Target, an integron-associated effector binding protein from Paenibacillus: MFVTRVERAQFSLLVVKVACSGEAVRQGWKELYQRLDPDSMQRLTAASYGYVLVPEWQWDSGVRDLWVGIKAWPEMTAPEGTAVIDIPERQYAKIRVHGDRRKMEEAYEELNRWFMQSELERDTSISSYSIEANALFPVNPFDIPAHVISYFQYDIYAPIKPN

Starting minibinder, 67 residues: MRRRRLTPEERRELARRKRARLRAMIRWARRMLEEAREEGDEELIIMIAPLLRQLIAVLEEAEAAER

Co-folded model of the target and the binder:
Amino acid sequence: MFVTRVERAQFSLLVVKVACSGEAVRQGWKELYQRLDPDSMQRLTAASYGYVLVPEWQWDSGVRDLWVGIKAWPEMTAPEGTAVIDIPERQYAKIRVHGDRRKMEEAYEELNRWFMQSELERDTSISSYSIEANALFPVNPFDIPAHVISYFQYDIYAPIKPN
Amino acid sequence: MRRRRLTPEERRELARRKRARLRAMIRWARRMLEEAREEGDEELIIMIAPLLRQLIAVLEEAEAAER
């Protein structure tokens, strides 16, 4: 498992804002699904990802908010209780998590070590997000209770401060 | 476009900022873990304790490299 530097094009997410807890994240996913209209639900496919956004600007005072969501498409109207967040084109440090809980912990450790050893910085400015991308199928991992989860497979994108 | 190379002083300052950020993240994780234990929020404990361990490990490595 290793860190790569990647660029992601601009994209938009339809999100629900939640408190920073496992229960709130799971409830947020339920609320999102309840608020999606049937056409939007039908457009989710086996290739669809669910996203968790982590606000990089909150680390100094403590992360209080998370956002959970799906990729928005151009004609999508945000249901009440949801919002659209535009994520700008930018550089990320990416690492893929695959394995048990220890492998998941090692991925975060390796990502932080990569920044410590590089001449690059995380971007902690307002509206800078880390992104966790999870496959929604066959099962959204946030439908599985935290104490039961034994296997993790997702990508972490940490924003790199621009020059 | 290629970024210019940092001077030794610029590198030291960057390393100091990064260590300070790790310390801030550790302070947050300790507080969150403490609050979760007081409230009996076992799910939050499971989430935060491993994060705290890995942040401490990375900071210790960075501090050892500066010695």

The site combined a helical stretch of the target, from R101 to M116, with the following loop and a patch around W59. The binder's first helix lay against W59 and the loop residues E119 and E121, while its second ran past E105, E109 and R113. All structures and binding effects here were inferred by computation, and none was observed experimentally. Each step made one or two swaps in the incumbent, the best binder up to that point.

## Step 1: A29L

In terms of predicted binding, A29L was neither a gain nor a loss. The first-helix alanine had no steady target contact. Leucine reached target W59, and binder L55 met target N112, but the added packing brought no clear benefit and the starting design remained the incumbent.

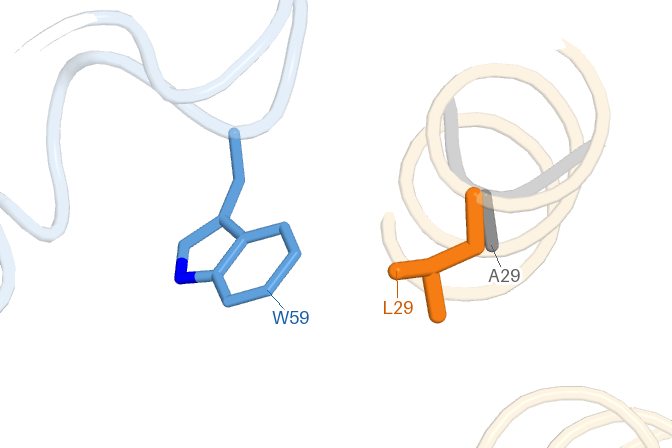
A29L beside target W59, with the old side chain gray, the new one orange and target residues blue. In every panel, a dashed line is a polar contact in that particular model; the text follows the consensus of the predictions, so the two can differ.

## Step 2: I46L/Q54F

The affinity prediction for I46L/Q54F showed a steep decline. In the second helix, I46 had grazed target R101 and Q54 had rested against target E109. The variant could not be placed reliably. An aromatic ring may have suited that acidic neighbor poorly, although either swap could have been responsible.

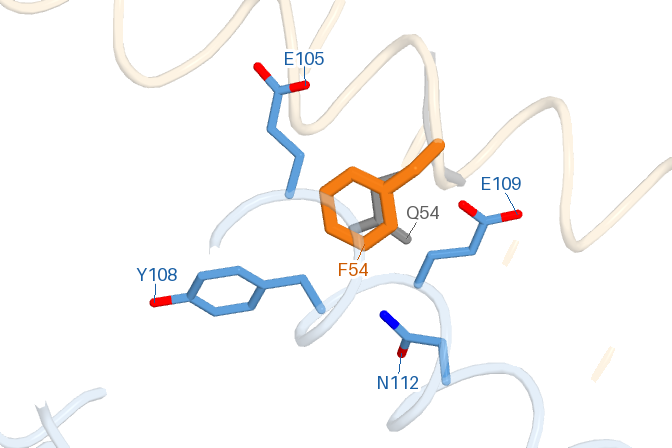
Q54F with target E105, Y108, E109 and N112.

## Step 3: R3E/R19I

Relative to the incumbent, R3E/R19I made the modelled interaction neither stronger nor weaker. In the binder's opening loop, R3 had hydrogen-bonded to target N163 and the E119 backbone; glutamate instead formed a salt bridge with the target's R5. Position 19 only brushed target M116 with either side chain. Neither swap was kept.

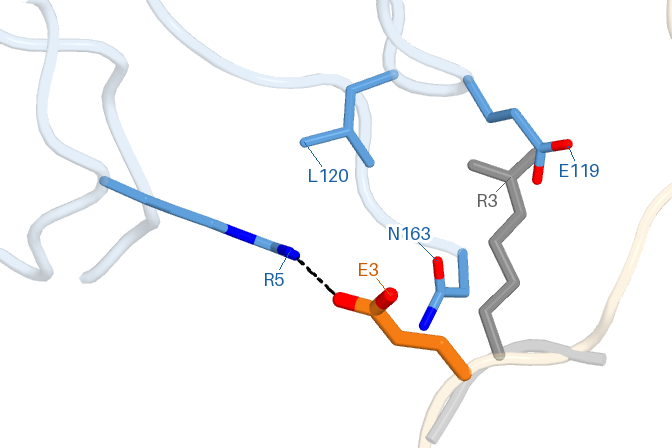
R3E with target R5, E119, L120 and N163.

## Step 4: L14F/A24S

In the L14F/A24S variant, predicted binding was weaker than in the incumbent. In the first helix, L14 had lain against target E119 and E121, while A24 skimmed target W59 and D60. No dependable pose emerged, so the effect of the larger ring could not be separated from that of the new hydroxyl.

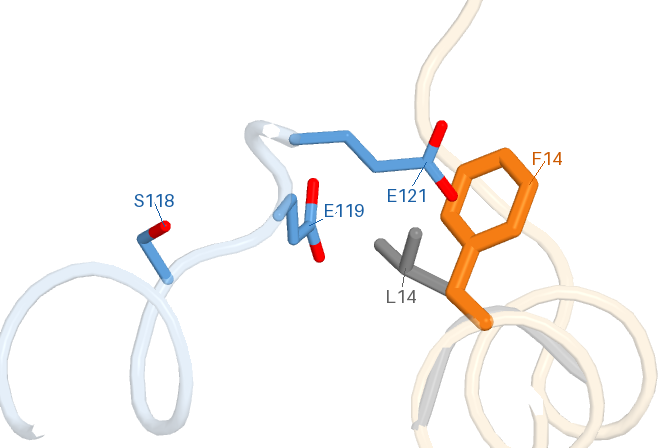
L14F with target S118, E119 and E121.

## Step 5: P50D

For predicted binding, P50D was a setback. The second-helix proline had sat against target E105. The variant's placement was uncertain, but repulsion between aspartate and that glutamate was a plausible cause.

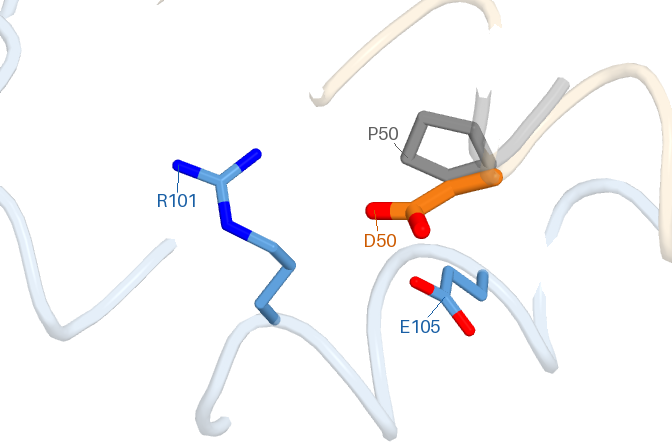
P50D with target R101 and E105.

## Step 6: M25V/M32K

The affinity prediction for M25V/M32K showed an improvement, and this variant became the incumbent. Valine preserved the first helix's contact with target W59 using a shorter side chain. Where M32 had hardly reached target C20, lysine lay against it and hydrogen-bonded to its backbone. That bond may have helped, but neither swap was tested alone.

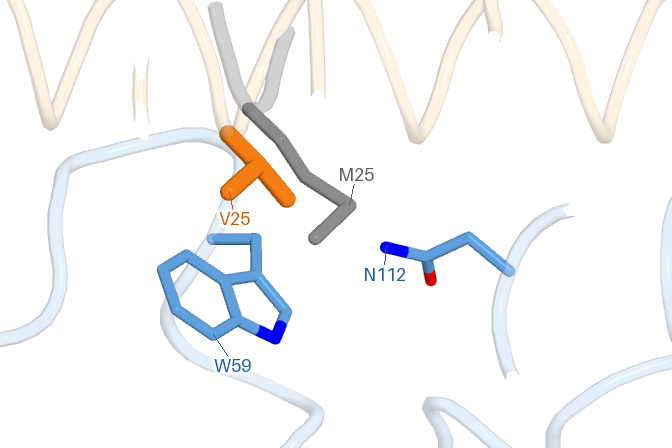
M25V with target W59 and N112.

## Step 7: Q54N/V58R

Relative to the incumbent, Q54N/V58R made the predicted interaction much weaker. Q54 had contacted target E105 and E109, and V58 had fitted against target E109 and N112. With no trustworthy pose, the cause remained open: asparagine might have been too short, or arginine too large and too near target R113.

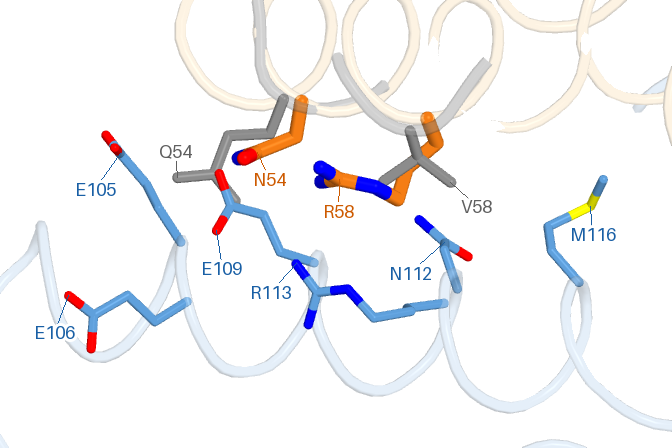
Q54N/V58R with target E105, E109, N112, R113 and M116.

## Step 8: L6F/K18P

In the L6F/K18P variant, modelled binding was far weaker, and the binder's position was unresolved. L6, in the opening loop, had touched target E119. K18 had hydrogen-bonded to the backbones of target F115, S118 and L120, where the target helix ended. Proline could not supply those bonds and tends to disrupt helices, making it the likelier, though unproven, cause.

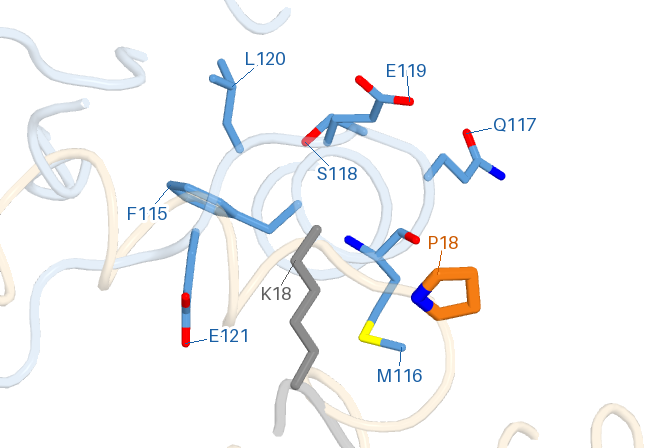
K18P laid onto the earlier design's pose, with target F115 through E121.

## Step 9: L14Y/W28L

In terms of predicted binding, L14Y/W28L was a large loss. Binder W28 had spread across target C20, W59, G62 and V63 and hydrogen-bonded to the V63 backbone. Leucine offered neither that breadth nor a side-chain donor. However, tyrosine also replaced the leucine beside target E119 and E121, and no reliable pose distinguished the two effects.

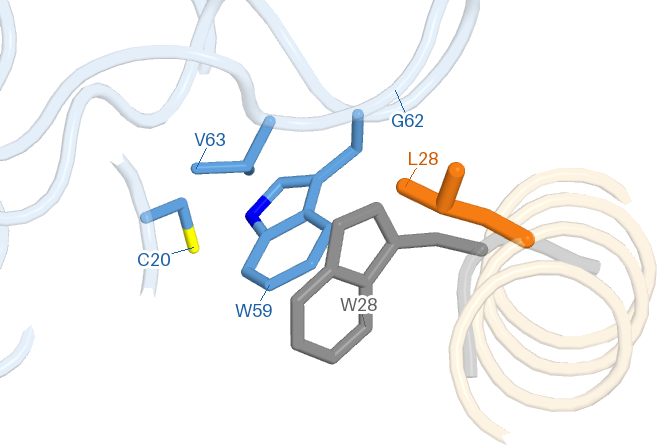
W28L laid onto the earlier design's pose, with target C20, W59, G62 and V63.

## Step 10: L22I/P50K

The affinity prediction for L22I/P50K fell sharply, and the complex was poorly defined. Binder L22 had nestled against target N112 and M116, a fit that isoleucine's branching might have disturbed. Lysine at 50 seemed complementary to target E105, yet in this pair the opposite charge brought no evident advantage.

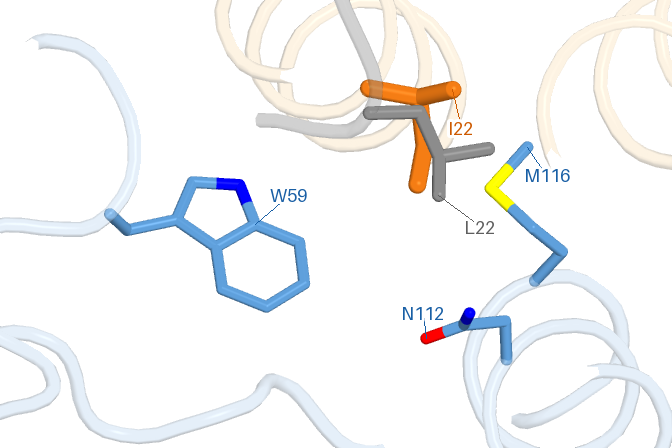
L22I with target W59, N112 and M116.

## Step 11: R19K/R21Q

Relative to the incumbent, R19K/R21Q weakened the predicted interaction. Position 19 stayed at the fringe of target M116. In the first helix, R21 had formed a salt bridge with target E56 and lain against the like-charged target R122. Glutamine removed that repulsion but lost the bridge and scarcely reached R122 or T124, which probably left the spot underfilled.

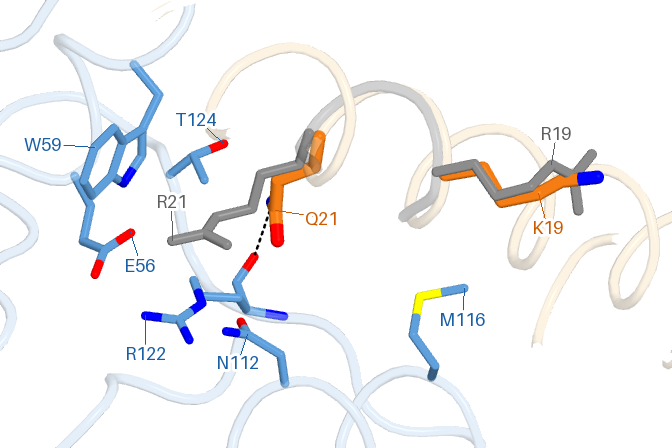
R19K/R21Q with target E56, W59, M116, R122 and T124.

## Step 12: I46F/P50M

In the I46F/P50M variant, predicted binding was stronger, and both swaps were carried forward. Phenylalanine kept the contact with target R101 and added M104. Methionine extended from target E105 to M104 and Y108, while binder M47 also met M104. Together they appeared to cover a nonpolar patch on the target helix, and removing proline may have steadied the binder's own helix.

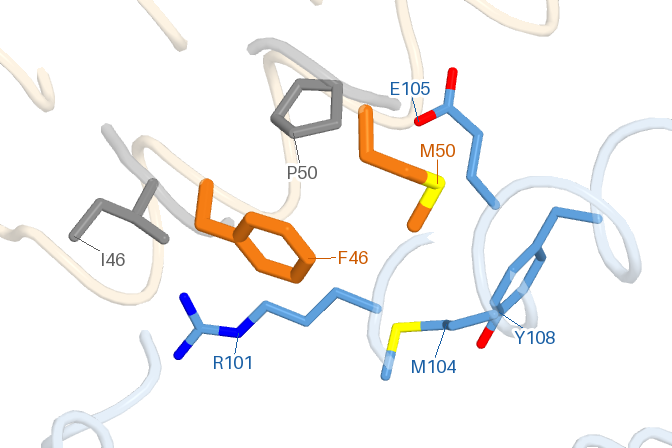
I46F/P50M with target R101, M104, E105 and Y108.

## Step 13: L55W

For predicted binding, L55W was an improvement and became the incumbent. The second-helix leucine had only skirted target N112. Tryptophan reached target W59, while binder L51 shifted its contact from W59 to target Y108. This lone swap suggested that a large aromatic side chain filled the space better.

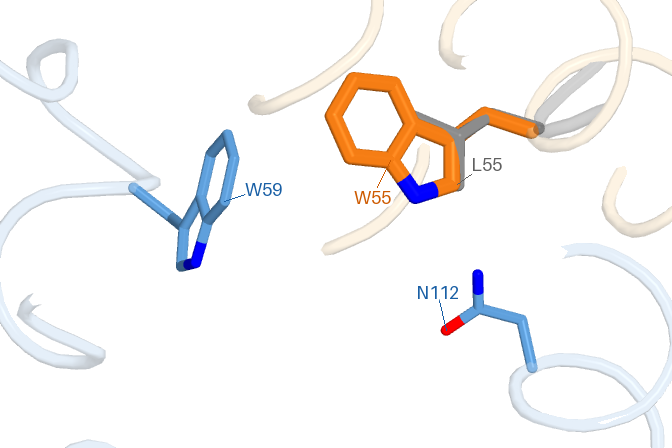
L55W with target W59 and N112.

## Step 14: F46I/M50F

The affinity prediction for F46I/M50F showed a marked decline. Isoleucine lost target M104 and only grazed R101, and binder M47 also left M104. Phenylalanine at 50 retained methionine's partners, target M104, E105 and Y108. Thinner coverage of M104 or a stiffer fit at 50 could have contributed, although the contacts alone hardly explained so large a drop.

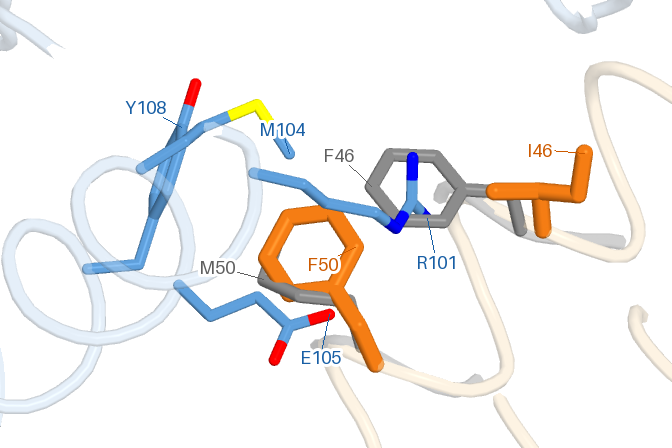
F46I/M50F with target R101, M104, E105 and Y108.

## Step 15: R21F/A57K

Relative to the incumbent, R21F/A57K strengthened the modelled interaction, and both swaps were kept. Phenylalanine gave up the salt bridge to target E56 but lay against target W59, R122 and T124 without charge repulsion. Compared with glutamine in step 11, this suggested a need for bulk. In the second helix, lysine turned a marginal contact with target E109 into a salt bridge, despite nearby target R113. Either swap could have supplied the gain.

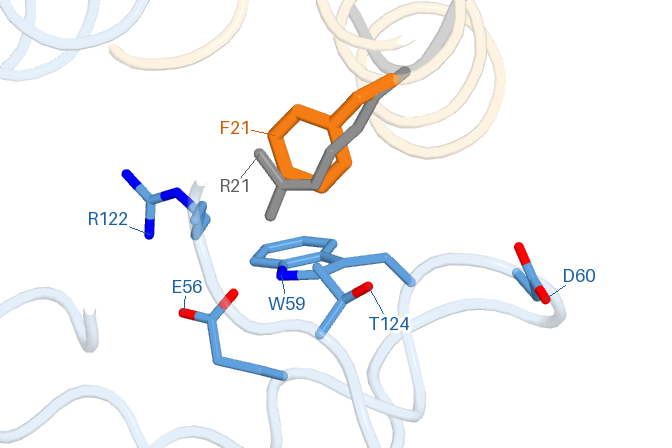
R21F with target E56, W59, D60, R122 and T124.

## Step 16: R5P/M47F

In the R5P/M47F variant, predicted binding was about as strong as in the incumbent, which stayed in place. Binder loop position 5 remained peripheral to target E119. Phenylalanine at 47 kept target M104 and added Y108, perhaps to little effect because binder M50 and L51 already covered that tyrosine.

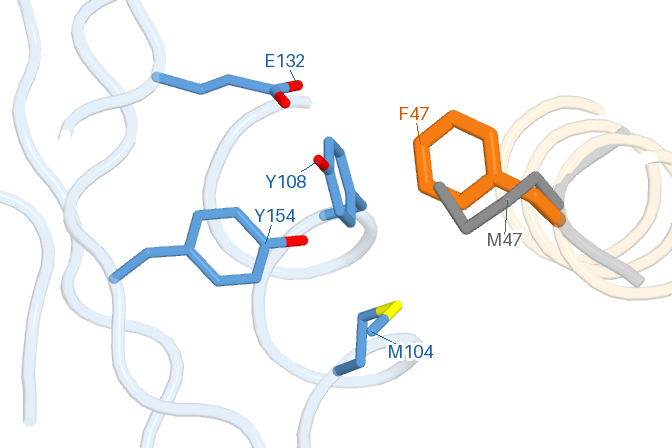
M47F with target M104, Y108, E132 and Y154.

## Step 17: D41L/V58Q

In terms of predicted binding, D41L/V58Q was a major setback, with no credible pose. D41, in the binder's connecting loop, had only brushed target S21 and G22, whereas V58 had tucked against target E109, N112 and M116. As in step 7, a longer polar residue at 58 may have fitted badly, but again a second swap clouded the inference.

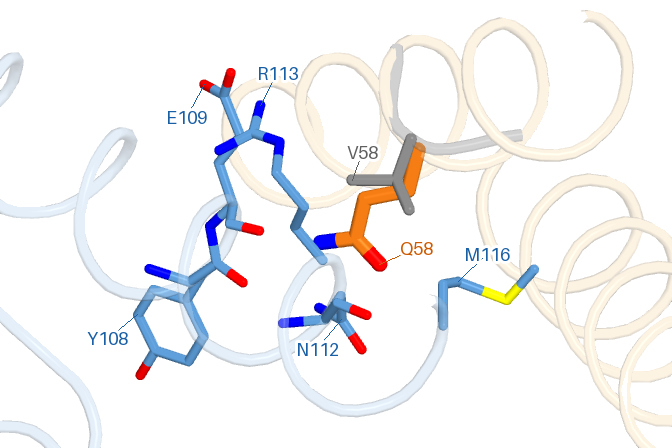
V58Q laid onto the earlier design's pose, with target Y108, E109, N112, R113 and M116.

## Step 18: F21Y/E43M

The affinity prediction for F21Y/E43M showed no real departure from the incumbent, and neither swap was adopted. Tyrosine preserved the ring's contacts and added a hydrogen bond to target R122. Methionine, in the second helix, kept target A146 but lost the salt bridge to target R26. The changes may have cancelled, or both may have mattered little.

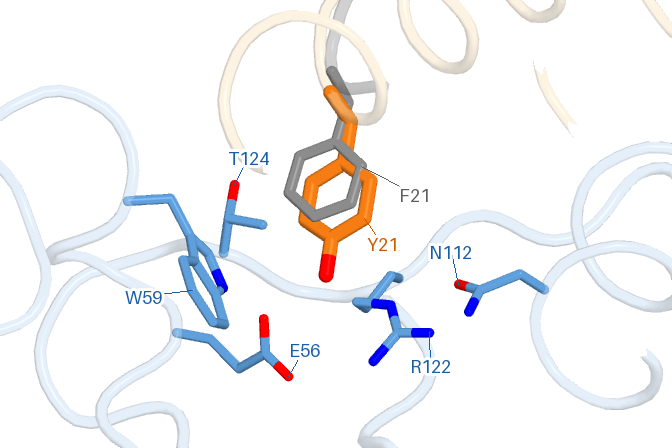
F21Y with target E56, W59, N112, R122 and T124.

## The resulting binder

The best design was the incumbent from step 15: MRRRRLTPEERRELARRKRAFLRAVIRWARRKLEEAREEGDEELIFMIAMLLRQWIKVLEEAEAAER

It carried R21F/M25V/M32K/I46F/P50M/L55W/A57K and was predicted to bind far better than the starting design, with a confidently modelled interface.

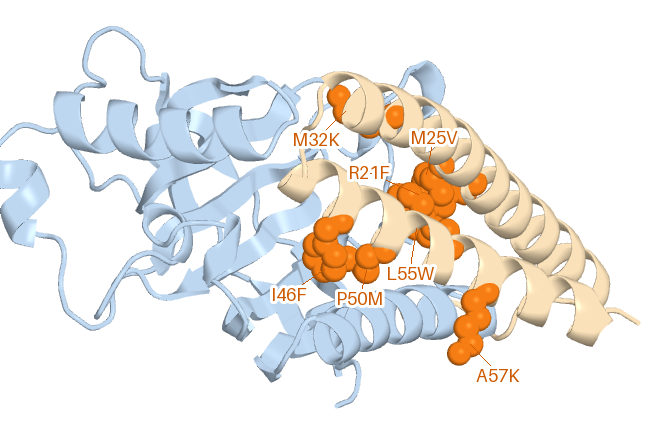
The whole final complex, with the target pale blue, the binder pale orange and side chains that differ from the start as orange spheres.

The predictions favored nonpolar coverage of two target patches. Around W59, the binder supplied F21, V25, W28 and W55, with the tryptophan at 55 the only gain isolated to a single swap. Around target M104 and Y108, the favored combination was an aromatic F46 and a flexible M50, supported by M47 and L51.

Polar contacts framed these patches. Binder K18 and K32 hydrogen-bonded to the target backbone. Binder R11, R17, R53 and K57 paired with target E119, E121, E105 and E109, respectively, and binder E43 and E61 with target R26 and R113.

The predictions argued against aspartate at binder position 50. More tentatively, because the evidence came from paired swaps, they disfavored lysine at 50, proline at 18, rings at 14, long polar residues at 58, and the replacement of L22, W28 or Q54. What they favored overall was a close fit over the two patches with the surrounding polar contacts preserved.